Designing a minibinder against human Spartin

Target, human Spartin: GSSGSSGEPAEIKIIREAYKKAFLFVNKGLNTDELGQKEEAKNYYKQGIGHLLRGISISSKESEHTGPGWESARQMQQKMKETLQNVRTRLEILEKGLATSLQNDLQEVPSGPSSG

Starting binder: NEEEKKRRKKMRRILRKLRKETPRLIRELYRHAAAGRKEAAARTDRELVRASKELFINLPKQQEQQDAERAAAAQ

The two are predicted to dock like this:
Amino acid sequence: GSSGSSGEPAEIKIIREAYKKAFLFVNKGLNTDELGQKEEAKNYYKQGIGHLLRGISISSKESEHTGPGWESARQMQQKMKETLQNVRTRLEILEKGLATSLQNDLQEVPSGPSSG
Amino acid sequence: NEEEKKRRKKMRRILRKLRKETPRLIRELYRHAAAGRKEAAARTDRELVRASKELFINLPKQQEQQDAERAAAAQ
Repeated sequence: GSSGSSGEPAEIKIIREAYKKAFLFVNKGLNTDELGQKEEAKNYYKQGIGHLLRGISISSKESEHTGPGWESARQMQQKMKETLQNVRTRLEILEKGLATSLQNDLQEVPSGPSSG
Repeated sequence: NEEEKKRRKKMRRILRKLRKETPRLIRELYRHAAAGRKEAAARTDRELVRASKELFINLPKQQEQQDAERAAAAQ
């Protein structure tokens, strides 16, 4: 089957996919954050956090998982752990309204679909 | 090889600096916000976002590029 011919454990693929999605959303969060779009940024960060948690939850113990593929997965997980801590802090800052411009509240005006 | 080791050392130094910088910027942001210094808070907030982009987006991409260059050079 494909698992035998590809040789890559499904867990590694799951970690890699979670890594990719997490950083996609974290990047979108940082970009919208830079633009002052607080609600969009918070939304993206929350999605990123979900993927970070998912990727971190996969077991990658060195005693059970060897080889360069697993070493790479563990490195991704380490980066995800660091990112998670930072993104949670950033989300908290945004939720407390410490992100500066006091009143880029303009971004919170219905930017489209809110109520219509 | 030795060039790779030097680049890895440099990357580690940059990462260490950024990991120290982000908590410092967070503390500055809180101080400026508490003092009502809106312009300073906005500037600090922007610096914090930029530092986060370096740490989580740009540096990982640089590492991946360097790894790809190393793999190609080994051919």

Nothing here is measured experimentally: all structures and effects on binding are computational predictions.

1. How does the starting binder respond to p.Arg19Lys, p.Leu29Asn and p.Val49Arg? Predicted affinity is far lower. The binder docks differently, with Lys19 pairing with target Glu34 instead of Glu82. Asn29 gives up leucine's hydrophobic contact with target Ile93 and Leu98, and Arg49 loses valine's hold on target Leu30 and Glu34. No single substitution can be blamed.

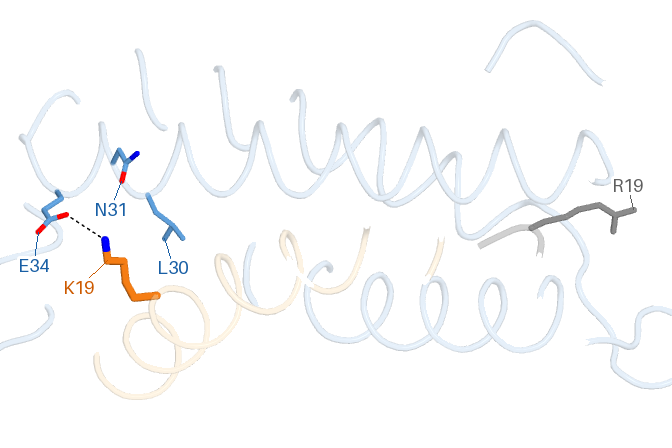
p.Arg19Lys near target Leu30, Asn31 and Glu34, with the old binder overlaid on the new pose (old side chain gray, new orange, target blue). Dashes in these pictures mark polar contacts in a single prediction; the text goes by what most predictions agree on, which may be fewer bonds.

2. What does p.Asp45His do in helix 2? The candidate ranks far worse and cannot be placed reliably. Although near the like-charged target Asp33, Asp45 forms a salt bridge with target Arg90 and touches Ala99. Losing that charge pair probably matters.

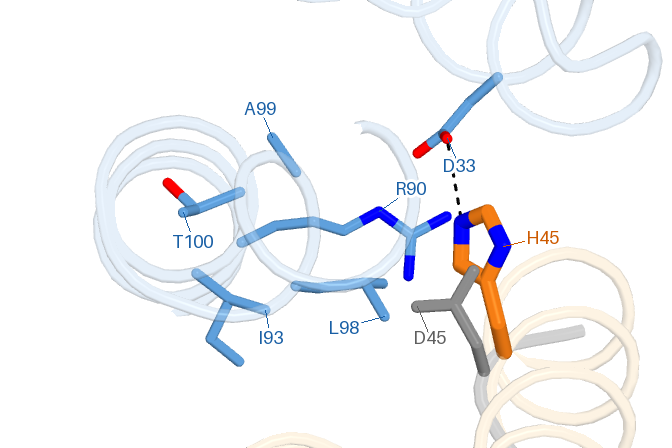
p.Asp45His near target Asp33, Arg90 and Ala99.

3. What follows from p.Arg19Tyr, p.Ala41Ser and p.Lys53Tyr? A much weaker binder is expected, with no dependable docking. The tyrosines cannot reproduce the salt bridges from Arg19 to target Glu82 and Lys53 to target Glu34, though Ser41 may also contribute.

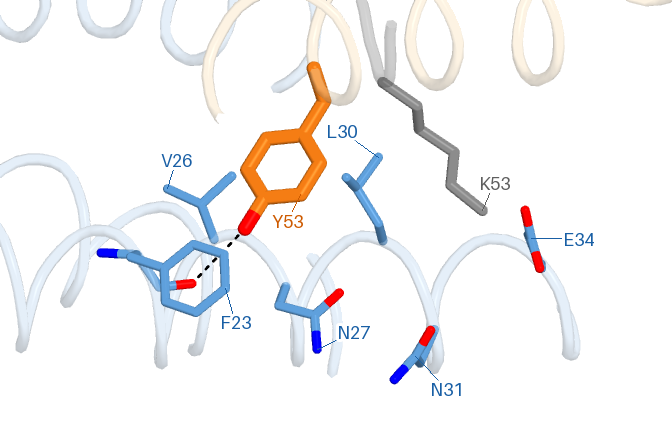
p.Lys53Tyr near target Leu30, Asn31 and Glu34.

4. How does p.Asp45Gln fare? It is predicted to be very harmful, leaving the binding mode uncertain. Glutamine is polar but neutral, so, as with histidine, the likely cost is the salt bridge to target Arg90.

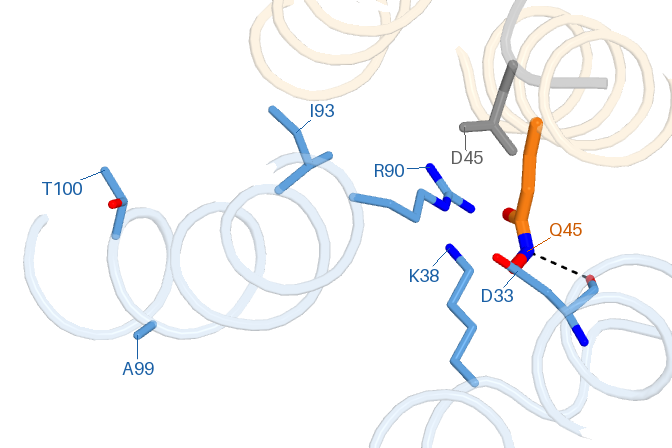
p.Asp45Gln near target Asp33, Arg90 and Ala99.

5. What is the effect of p.Ala41Ser alone? It is expected to reduce affinity greatly. Ala41, in helix 2, has no persistent target contact, whereas Ser41 grazes target Leu98 in a shifted pose. These contacts do not explain so large a loss.

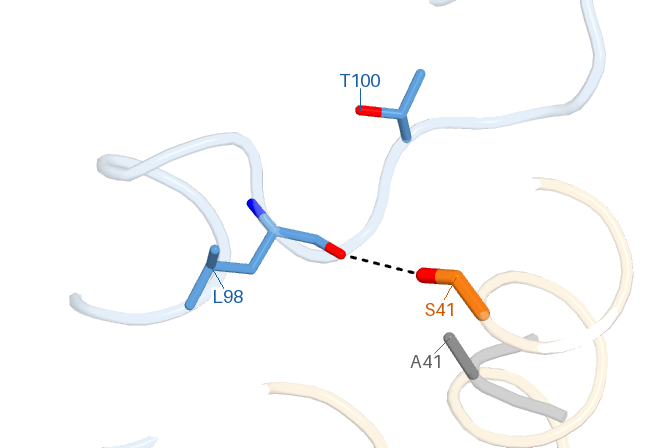
p.Ala41Ser near target Leu98 and Thr100.

6. Where do p.Arg19Ile, p.Ala41Val and p.Lys53Phe lead? This candidate ranks far worse, without a trustworthy complex. Hydrophobic side chains forfeit the salt bridges to target Glu82 and Glu34 and Lys53's hydrogen bond to target Asn31. Valine's share of the loss is unknown.

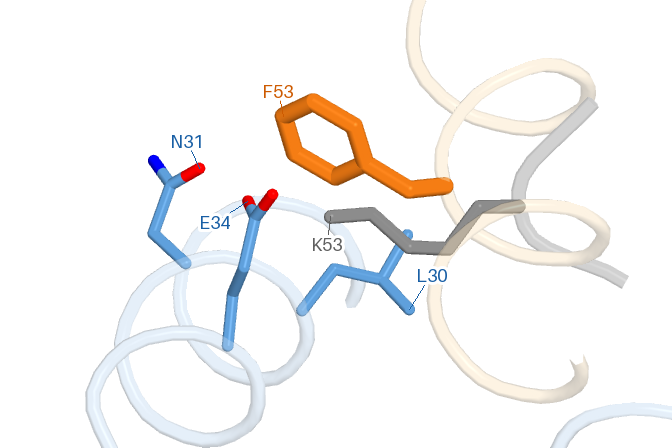
p.Lys53Phe near target Leu30, Asn31 and Glu34.

7. What happens with p.Ala41His? Predicted affinity is much lower, and the docking is unresolved. Alanine has no lasting target contact to lose, so the ring may instead disturb the binder's helix or its approach to the target.

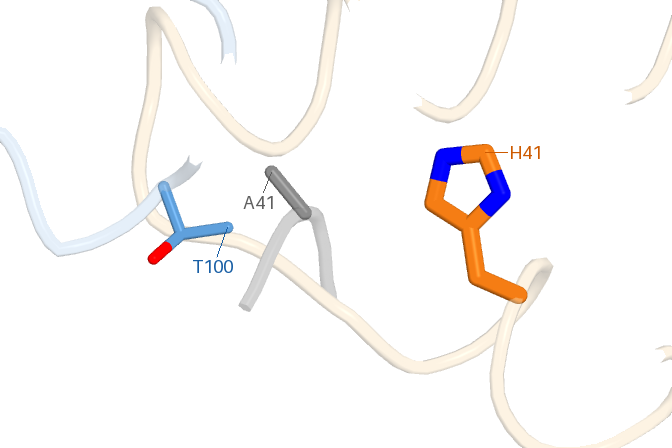
p.Ala41His near target Thr100, overlaid on the earlier design's pose.

8. How do p.Ile26Leu, p.Val49Tyr and p.Phe56Tyr perform together? They are predicted to be very harmful, and no convincing placement emerges. In the incumbent, still the starting binder, Ile26 meets target Ile93, Val49 meets target Leu30 and Glu34, and Phe56 meets target Glu82, Thr83 and Asn86. Altered shape or added bulk could spoil any of these fits.

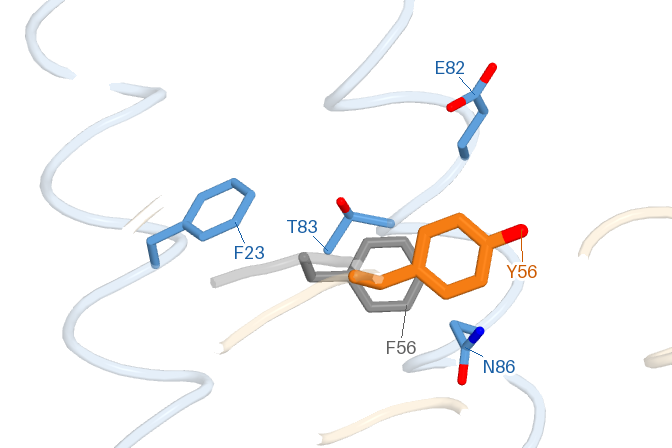
p.Phe56Tyr near target Phe23, Glu82, Thr83 and Asn86.

9. What comes of p.Leu48Gln? Expect a far weaker binder with an uncertain pose. Leu48 only brushes target Arg90 and Ile93, so its hydrophobic side chain may matter more for holding the binder's helices together.

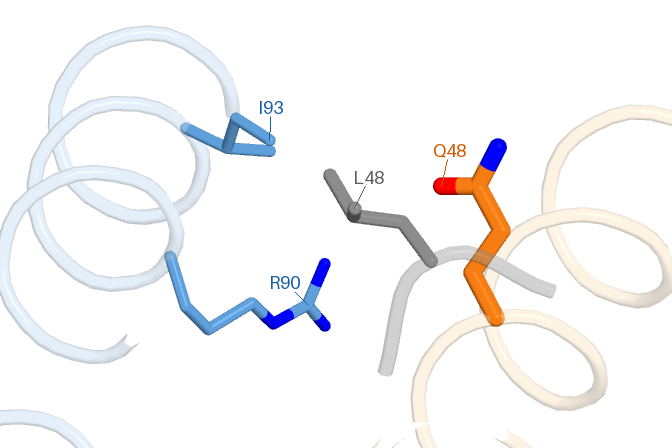
p.Leu48Gln near target Arg90 and Ile93.

10. And p.Ala41Glu? It ranks far worse and yields no reliable complex. Serine, histidine and glutamate each do poorly alone here, suggesting a need for something small, nonpolar and helix-favoring, even without steady target contact.

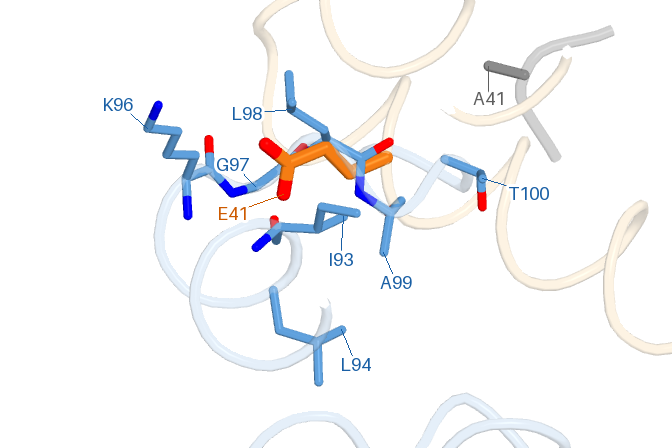
p.Ala41Glu near target Ile93, Leu98 and Thr100, overlaid on the earlier design's pose.

11. What results from p.Tyr30Arg, p.Ser52Gln and p.Phe56Leu? Predicted affinity is higher, and this candidate becomes the incumbent. In helix 1, Arg30 trades tyrosine's contact with target Leu98 for a salt bridge to target Glu92. Gln52 lightly reaches target Asn86 and Arg90 as well as Leu30, which serine already grazes. Leu56 retains target Thr83 and Asn86 but loses Glu82. The new charge pair is a plausible contributor, though it is not tested alone.

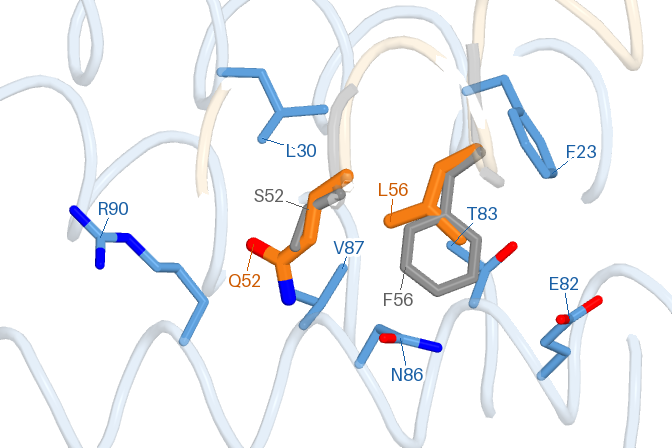
p.Phe56Leu and p.Ser52Gln near target Leu30, Thr83, Asn86 and Arg90.

12. What does p.Gln63Tyr do to this incumbent? It is predicted to be harmless but no help, and is not kept. Position 63 loses its faint contact with target Lys79. Elsewhere, Gln52 gains a hydrogen bond and packing with target Asn86 while Arg19 loses packing with target Glu82, changes that may offset each other.

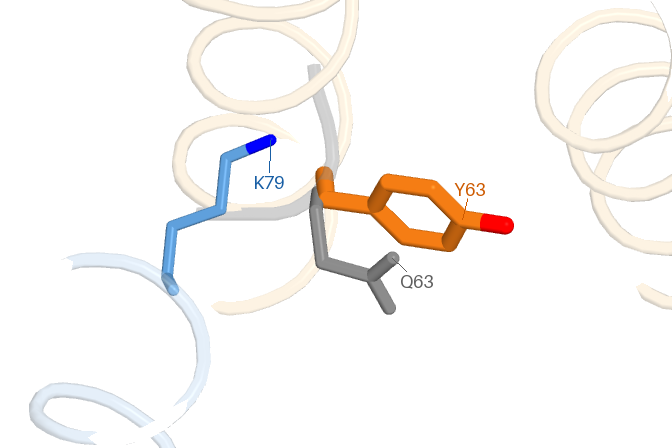
p.Gln63Tyr near target Lys79.

13. How does p.Lys38Pro, early in helix 2, turn out? It is expected to enhance affinity and is carried forward. Lys38 skims target Asp105 and Pro38 skims target Ser101, so the benefit is probably indirect, perhaps from stiffening the start of the helix. Gln52 settles against target Leu30 and Asn86, Leu56 exchanges target Thr83 and Asn86 for Phe23, and Ile57 leaves target Asn27.

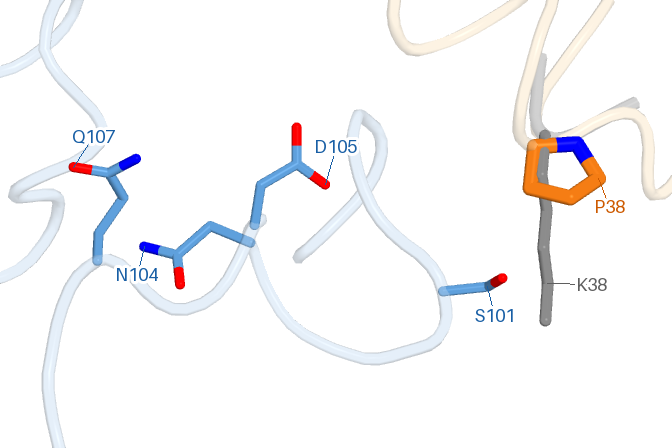
p.Lys38Pro near target Ser101 and Asp105.

14. What about p.Gln52Leu, p.Leu56Phe and p.Asp67Glu? Predicted affinity is about the same, so the incumbent stays. Leu52 keeps target Leu30 and Asn86 and adds Arg90, while Phe56 extends to target Thr83, Asn86 and Val87. Glu67 preserves the hydrogen bond to target Ser72, but Gln63 loses its own. Broader contact brings no clear predicted gain.

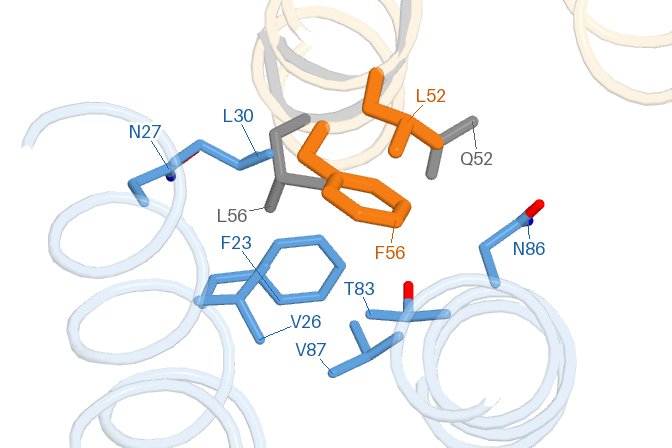
p.Leu56Phe and p.Gln52Leu near target Phe23, Val26, Leu30 and Asn86.

15. What is the outcome of p.Asp45Asn, p.Leu48Lys and p.Arg70Lys? They are expected to reduce affinity sharply, with docking left in doubt. Asn45 lacks the charge that pairs with target Arg90, and Lys48 adds a positive charge near that arginine. Lys70 may not match Arg70's salt bridge to target Glu71 and hydrogen bond to target Gln75. Earlier losses at 45 and 48 make those positions the likelier causes.

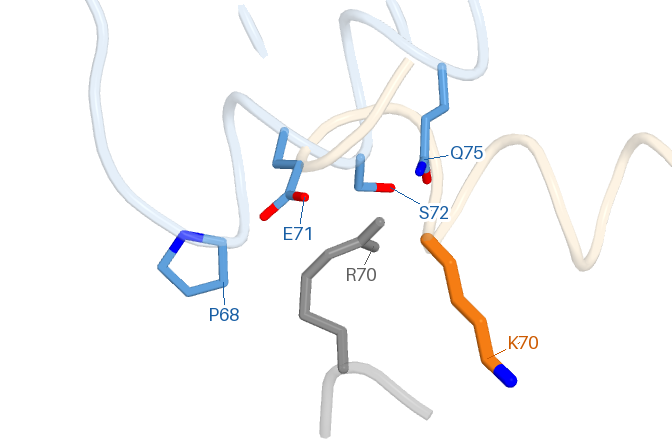
p.Arg70Lys near target Pro68, Glu71, Ser72 and Gln75, overlaid on the earlier design's pose.

16. How does p.Leu56Phe rank alone? About level with the incumbent, which remains. Like leucine, phenylalanine covers target Phe23, Val26 and Leu30. It adds target Thr83 and Asn86, but Gln52 loses its packing against target Leu30 and Asn86. Either side chain seems to suit this hydrophobic patch.

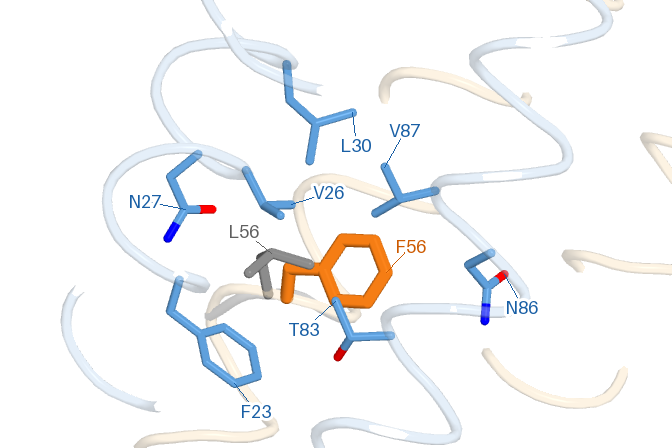
p.Leu56Phe near target Phe23, Val26, Leu30, Thr83 and Asn86.

17. What do p.Arg19Leu, p.Arg30Glu and p.Leu56Glu bring? The candidate is expected to be a weaker binder and is set aside. The salt bridges to target Glu82 and Glu92 disappear. Glu56 hydrogen-bonds to target Thr83 but loses Phe23 and puts a charge against target Val26 and Leu30, while Gln52's packing also goes. Any of these changes could contribute.

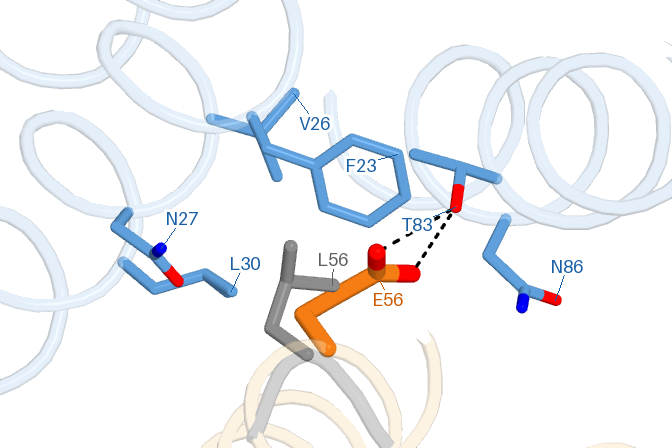
p.Leu56Glu near target Phe23, Val26, Leu30 and Thr83.

The best design is candidate 13, carrying p.Tyr30Arg, p.Lys38Pro, p.Ser52Gln and p.Phe56Leu. It ranks far better than the start, and its interface is predicted with confidence.

Final binder: NEEEKKRRKKMRRILRKLRKETPRLIRELRRHAAAGRPEAAARTDRELVRAQKELLINLPKQQEQQDAERAAAAQ

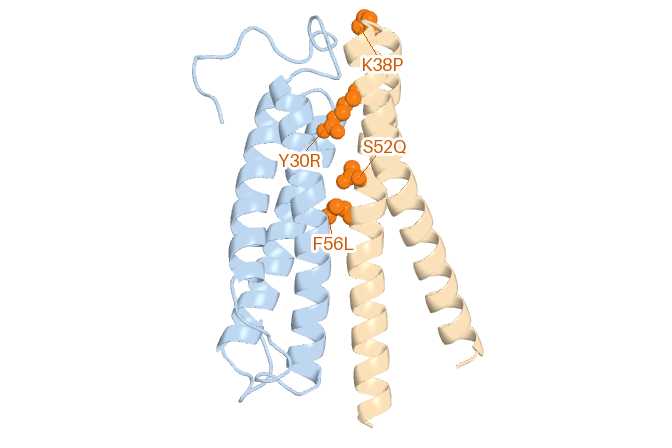
The final complex, with the target pale blue, the binder pale orange and side chains that differ from the start as orange spheres.

Against Spartin, the predictions favor hydrophobic contacts flanked by complementary charges. Binder position 56 takes leucine or phenylalanine against target Phe23, Val26 and Leu30, with Gln52 alongside and Leu59 and Pro60 also meeting target Phe23. In helix 1, Leu29 covers target Ile93, Leu98 and Ala99, and Ile26 meets target Thr89.

The best-supported charge is binder Asp45, opposite target Arg90. Binder Arg19, Arg30, Lys53 and Arg70 pair with target Glu82, Glu92, Glu34 and Glu71, respectively, though none is changed alone. Polar Gln63, Gln66 and Asp67 add hydrogen bonds around target Ser72 and Lys79.

The predictions also favor binder Pro38, Ala41 and Leu48, despite their sparse target contact. They argue against neutralizing position 45, making 41 larger or polar, making 48 polar, and combining substitutions that strip away the salt bridges.